# Reading the interface of a minibinder against a PRD protein

An arginine stands out on one helix of our target, a PRD domain-containing protein from Niallia. It offers a binder a charged tip for salt bridges and hydrogen bonds, and a long stem to lean against. We follow swaps in a 77-residue minibinder, comparing each variant with the baseline, the best design so far. All structures and binding effects here are computed predictions, and none is measured.

Target sequence: MSETAIPFLSIISTFSNNKIYNREIQKDLIQLIPALEDYINVKLTSRKLVCKSFISHLTRLLERIYVNELIQGEQHCIDAGARIAFHKHHKNLQTIFHNIFPDKNLELTSYEIYLLVLYILRLKKELA

Starting binder: SRRRRRARRLAEALARFLARKHGLDEASTPAAMLIDLVEDDEDGRFFYLVYNRARRVVPSEEDIREFARRLRRLRRS

Backbone model:
């Protein structure tokens, strides 16, 4: 089990009202967190708010994946930096999630990718 | 409905507060991402559940009152 994932798992189990998914969330986060740390080139820590909020986001994204309720919507890439980052990361993020969920033939919506990209930008800024 | 309008105004107030507190642009930062910034894990989960459910059903009066109470507490912290 990843050392990074262990502190976040205790937080998740405390607040989940959906007990069916607690075990699945923990299992998937153990795979997802190291893959994203390697891709983003950051080390997540439970002591930083941006990292805790990102883990909360990933938990909620996993729940949306499990019930097939991915967020639909328009990207609002008004900032050129966000638009460039979206195009840079889109395919790689799809590959990461596809590899973790091979049986689901998963494709994240553009809006879900956009939210992940916003987190990547914040993580790089605050953890660099 | 009256409850739907009140729920919308509370969600907007929460998003505005969190954006200002964290120096983020409210217009360009999704509410889902702003709610992730609530430091108290129990309050954050509550705000998320009510917000997410409100996309499909009108929140109950009890949920709206609790949302408002927690938002007032958050603003004073």
């Amino acid at each position: 089990m990843s050392e990074t994932a262990i502190p976040f798992l205790s937080i998740i189990s405390t607040f989940s009202n959906n007990k069916i998914y607690n075990r699945e969330i923990q299992k998937d986060l153990i795979q997802l967190i190291p893959a994203l740390e390697d891709y983003i080139n950051v080390k997540l820590t439970s002591r930083k708010l941006v990292c805790k909020s990102f883990i909360s986001h990933l938990t909620r994204l996993l729940e949306r994946i499990y019930v097939n309720e991915l967020i639909q919507g328009e990207q609002h890439c008004i900032d050129a930096g966000a638009r460039i980052a979206f195009h840079k990361h889109h395919k790689n993020l799809q590959t990461i999630f596809h590899n973790i969920f091979p049986d689901k033939n998963l494709e994240l919506t553009s809006y879900e990718i956009y939210l992940l990209v916003l987190y990547i930008l914040r993580l790089k800024k605050e953890l660099a | 409905s009256r409850r739907r309008r009140r729920a919308r105004r509370l969600a907007e107030a929460l998003a505005r507060f969190l954006a200002r507190k964290h120096g983020l642009d409210e217009a360009s930062t999704p509410a889902a991402m702003l709610i992730d910034l609530v430091e108290d894990d129990e309050d954050g989960r509550f705000f998320y559940l009510v917000y997410n459910r409100a996309r499909r059903v009108v929140p109950s009066e009890e949920d709206i009152r609790e949302f408002a109470r927690r938002l007032r507490r958050l603003r004073r912290s």

The arginine is target R60. At the start, binder D36 forms a salt bridge with it and binder Y48 rests against it. Binder P30 and M33 cover a patch made of target L115, L118, Y119 and R122.

## Round 1: M33G + D36K

M33G + D36K is predicted to bind more weakly. On binder helix 2, M33 lies against target L118, Y119 and R122, while D36 pairs with R60 and hydrogen-bonds to Y119. The variant cannot be placed reliably. Glycine removes packing surface and lysine brings positive charge toward an arginine, so either could be responsible.

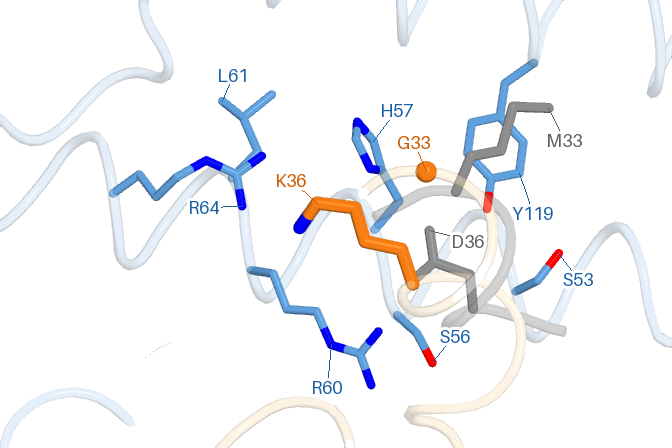
D36K and M33G laid onto the earlier pose near target H57, R60 and Y119, with old side chains gray, new ones orange and target residues blue. Dashes in these pictures mark polar contacts in a single prediction; the text counts only contacts that most of the models share.

## Round 2: P30K + E39V

P30K + E39V gives a predicted loss. Binder P30 sits in a loop against target L115 and L118, whereas E39 has no lasting partner. The new pose is uncertain, but a charged lysine plausibly suits those leucines less than a compact proline ring does.

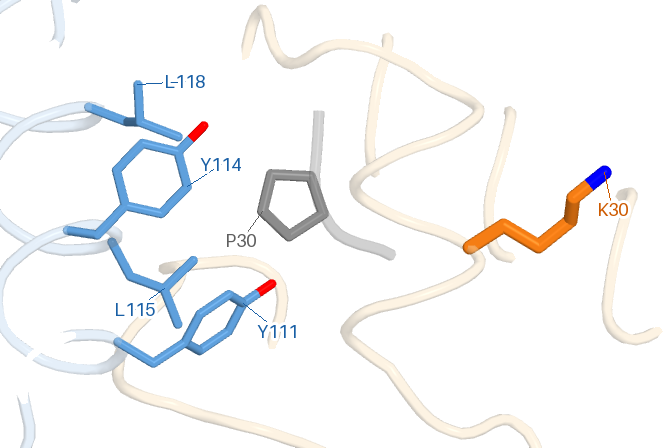
P30K overlaid on the earlier pose, beside target Y111, Y114, L115 and L118.

## Round 3: M33Q + D36E

M33Q + D36E is predicted to be harmful. Glutamine offers a polar amide where methionine meets target L118 and Y119, and glutamate lengthens the acid facing R60. No dependable pose emerges. Keeping the negative charge at position 36 is not enough in this pair.

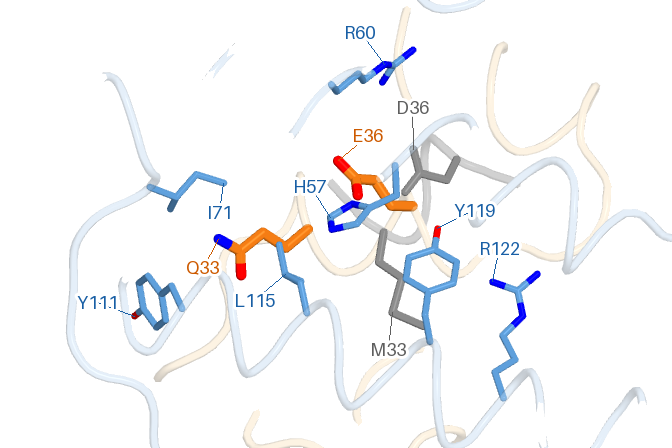
D36E and M33Q with target H57, R60, Y119 and R122.

## Round 4: L37M + R45K

L37M + R45K is predicted to be harmless, and the baseline stays. Binder M37 touches target S53 as leucine does. On helix 3, K45 keeps the salt bridge to target E63 but gives up arginine's contact with F15. As the pose shifts, binder D36 gains a salt bridge to target R64 and loses its hydrogen bond to Y119, so the changes may offset one another.

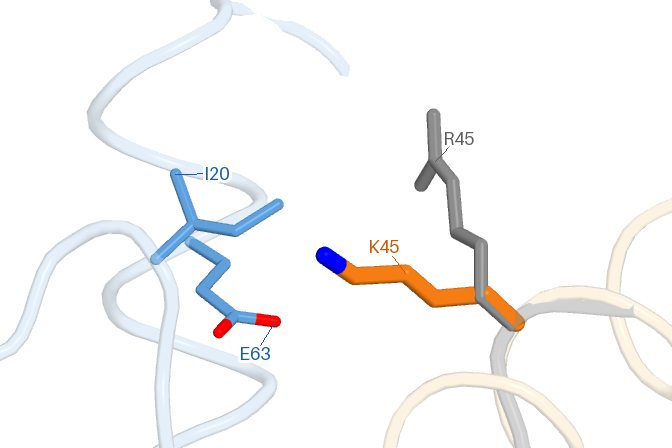
R45K near target I20 and E63, with the old binder laid onto the new pose.

## Round 5: P30V + E42G

Weaker binding is predicted for P30V + E42G. The swaps replace the proline against target L115 and L118 and the glutamate against target F15. With no trustworthy pose, we can only infer a cause: valine may loosen the loop, or glycine may cost helix 3 packing and stability.

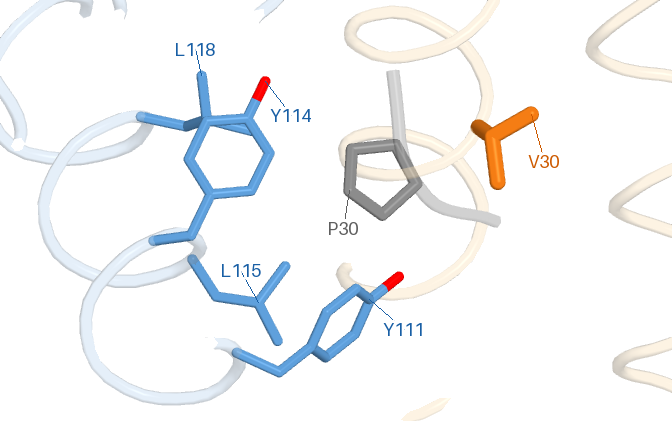
P30V beside target Y111, Y114, L115 and L118.

## Round 6: D41V + R45S

D41V + R45S is a predicted loss. Binder D41 has no stable contact in this baseline, while R45 reaches target F15 and E63. Serine cannot replace the salt bridge to E63, but the variant's placement is unresolved and valine may contribute too.

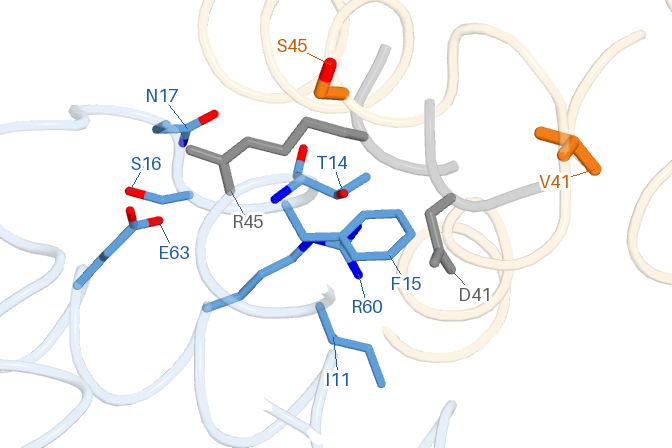
R45S and D41V with target F15, S16, R60 and E63.

## Round 7: D36Y

D36Y is predicted to bind more weakly. The binder's aspartate fits against target S53 and H57 while engaging R60 and Y119. Tyrosine yields no reliable pose, probably because a large neutral ring fits poorly among these polar partners. This single swap shows that position 36 matters in its own right.

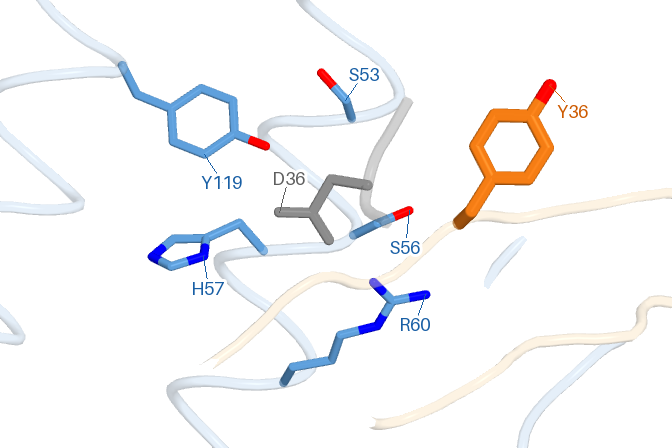
D36Y overlaid on the earlier pose, among target S53, H57, R60 and Y119.

## Round 8: G44A

G44A is predicted to bind more tightly. Glycine on binder helix 3 only grazes target R60, whereas alanine rests against it. The added methyl group probably fills a small gap, and alanine also favors a helix. G44A is carried forward, and contacts now refer to this new baseline.

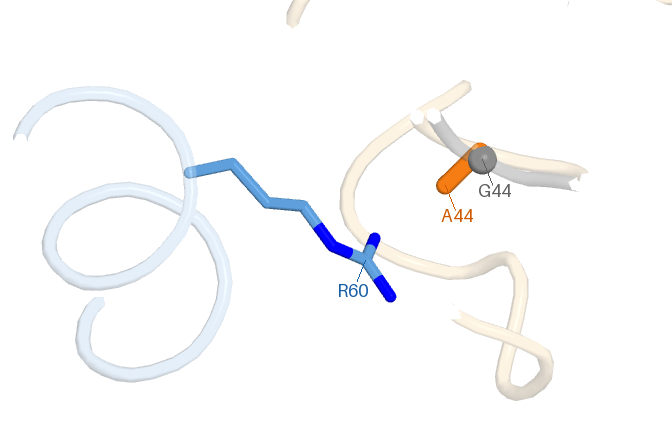
G44A beside target R60, with the old binder laid onto the new pose.

## Round 9: D36T

D36T brings a large predicted loss. Binder D36 now hydrogen-bonds to target H57 and Y119, and through its backbone to S56 and R60. The variant cannot be positioned with confidence. Threonine is small and polar, so bulk alone is an unlikely explanation: the site seems to need aspartate's shape and charge.

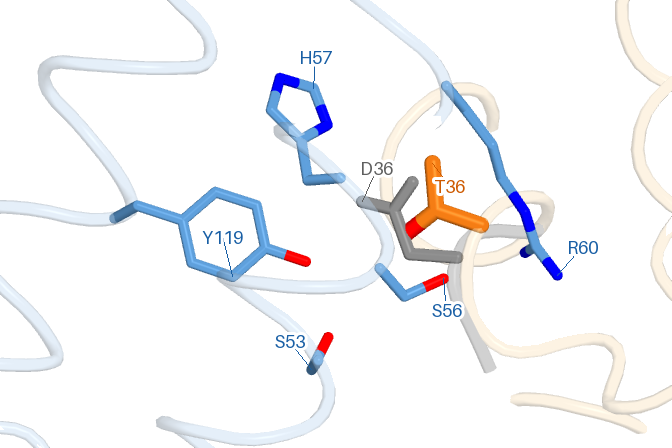
D36T overlaid on the earlier pose, among target S56, H57, R60 and Y119.

## Round 10: P30W + N52K

P30W + N52K is predicted to bind far more weakly. Binder N52, on helix 3, touches target I71 and hydrogen-bonds to the backbone of E69, L70 and Q72. Lysine may fail to reproduce those bonds, and tryptophan may crowd the leucines that P30 covers. No clear pose is available to separate these ideas.

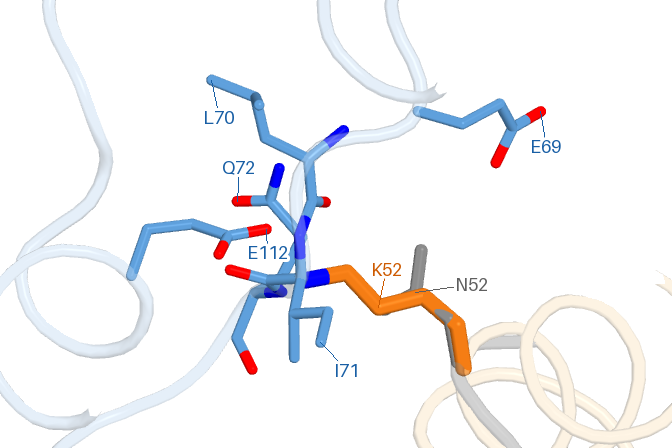
N52K overlaid on the earlier pose, near target E69, L70, I71 and Q72.

## Round 11: D40S + R45K

D40S + R45K is predicted to be harmful. Binder loop position 40 only brushes target R60, before and after. K45 loses the salt bridge to target E63, and binder N52 loses its bond to the E69 backbone. Lysine keeps that bridge in round 4, so its effect appears to depend on context.

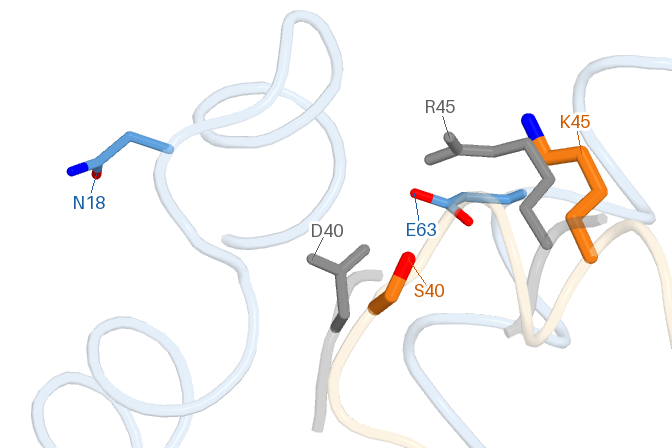
R45K and D40S with target N18 and E63.

## Round 12: V38E + D40Y

A large loss is predicted for V38E + D40Y. In this binder loop, V38 hydrogen-bonds to target R60 through its backbone, and D40 skims the same arginine. The variant has no settled pose. A new charge or a bulky ring could reshape the loop and displace that backbone.

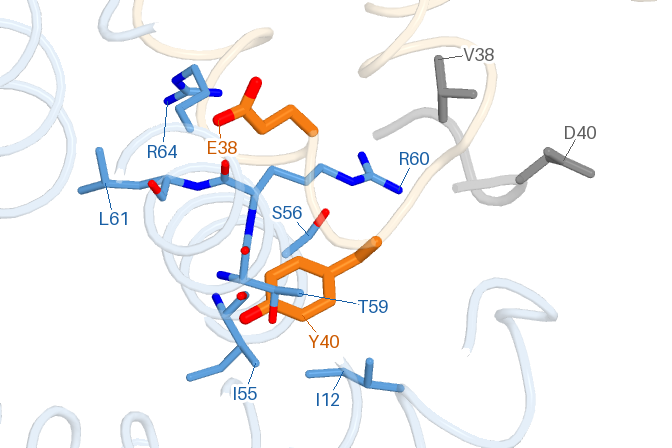
D40Y and V38E overlaid on the earlier pose, near target S56, T59, R60 and R64.

## Round 13: E39L + D41T

E39L + D41T is predicted to bind more weakly. Binder E39 makes only glancing contacts, but in this baseline D41 touches target S16 and forms a salt bridge with R60, despite the like charge of nearby E63. Removing acids near R60 is a plausible cause, although the new arrangement is uncertain.

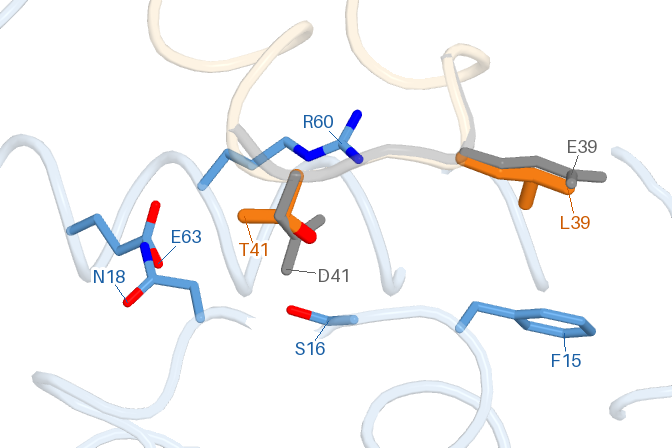
D41T and E39L overlaid on the earlier pose, near target F15, S16, R60 and E63.

## Round 14: I35L + N52H

I35L + N52H gives a predicted gain. On helix 2, binder I35 has a backbone hydrogen bond to target R60, while L35 has no steady partner. H52 trades asparagine's bonds to the target backbone for packing against I71, Y111 and L115 and a hydrogen bond to Y111.

A polar ring seems well suited to that partly aromatic surface, but the pose also shifts and neither swap is tested alone. Both join G44A in the baseline.

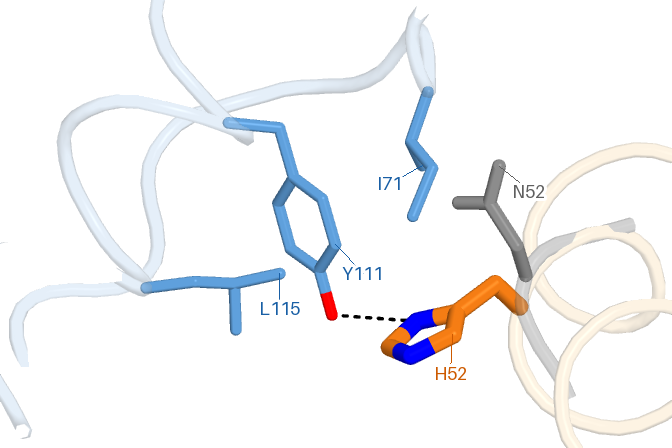
N52H beside target I71, Y111 and L115, with the old binder laid onto the new pose.

## Round 15: S60T

S60T leaves predicted binding about the same. Neither serine nor threonine at this binder loop position holds a contact with the target, which fits the outcome. The swap is not kept.

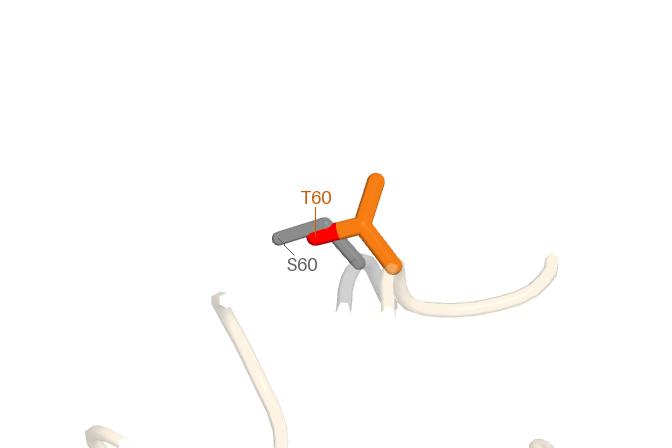
Binder swap S60T, with no target residue close enough to draw.

## Round 16: L24F + A44Y

L24F + A44Y is predicted to bind far more tightly. Binder loop residue L24 touches target L49, whereas F24 lies against S53, Y119 and R122. Y44 retains alanine's contact with target R60 and adds a hydrogen bond to R64.

Flat rings pack well against arginines and tyrosines, which may explain the result. The pose shifts too, giving binder D36 a salt bridge to target R64 and bringing P30 back to L115. We cannot divide the credit, and both swaps enter the baseline.

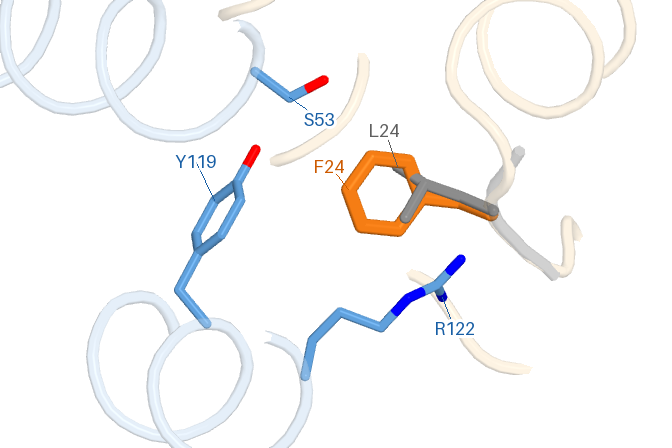
L24F beside target S53, Y119 and R122, with the old binder laid onto the new pose.

## Round 17: A32E + R55Q

A32E + R55Q is predicted to be very harmful. On helix 2, binder A32 hardly reaches target I71, Y111 and L115, while E32 presses against the latter pair and hydrogen-bonds to Y111. Position 55 has no steady contact either way. However, the pose moves, separating binder F24 from target S53 and Y119 and ending D36's packing against R60. The new local contacts seem to cost more valuable ones elsewhere.

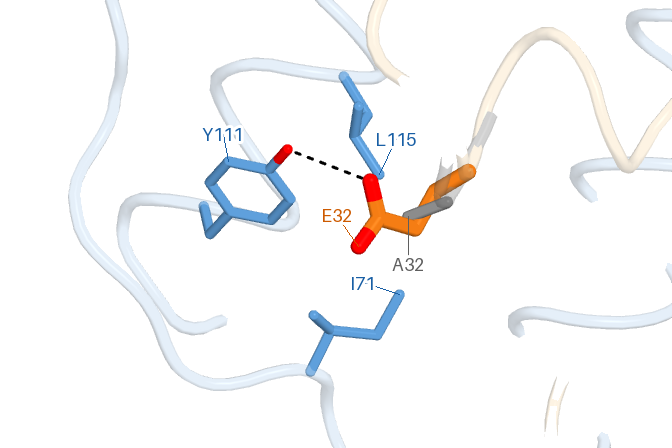
A32E with target I71, Y111 and L115.

## Round 18: D41E + D63E

D41E + D63E is predicted to be neutral. Binder E41 keeps the salt bridge to target R60, loses the one to K19 and remains near the like charge of target E63. Binder position 63, on helix 4, makes no lasting contact. Neither swap is kept.

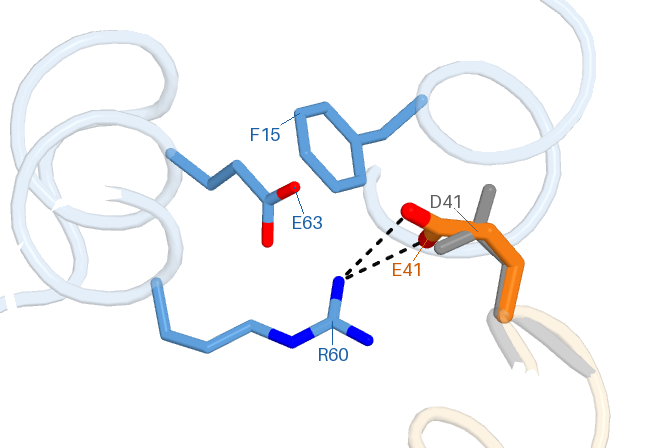
D41E near target F15, R60 and E63, with the old binder laid onto the new pose.

## The resulting design: L24F + I35L + A44Y + N52H

The best design comes from round 16, with position 44 having passed from glycine through alanine to tyrosine. Its interface is modelled with confidence, and it is predicted to bind far more tightly than the start.

Final binder: SRRRRRARRLAEALARFLARKHGFDEASTPAAMLLDLVEDDEDYRFFYLVYHRARRVVPSEEDIREFARRLRRLRRS

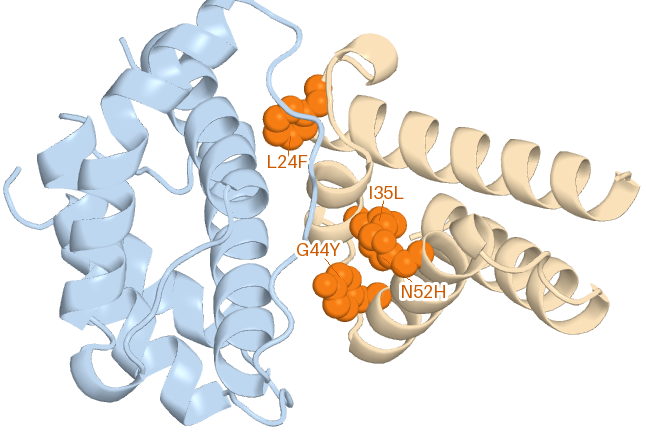
The whole final complex, with the target pale blue, the binder pale orange and side chains that differ from the start as orange spheres.

## What this target wants

The predictions favor a binder that surrounds target R60. Aspartate at binder position 36 engages H57, R60 and R64, and every variant replacing it fares worse. An acid at 41 pairs with R60, with glutamate apparently tolerated, while the backbone of loop residues 38 and 39 supplies hydrogen bonds.

They also favor aromatic rings, tested together: tyrosine at 44 against target R60 and R64, and phenylalanine at 24 against S53, Y119 and R122. Binder P30 and M33 provide nonpolar cover around target L118. L35 and H52 help as a pair, although neither is among the final interface contacts.

Avoid replacing D36, and be cautious about altering P30, making position 33 tiny or polar, or stripping acids from positions 39 to 41, though that evidence comes from paired swaps. Above all, the predictions favor new contacts that leave the packing at target R60 and Y119 intact.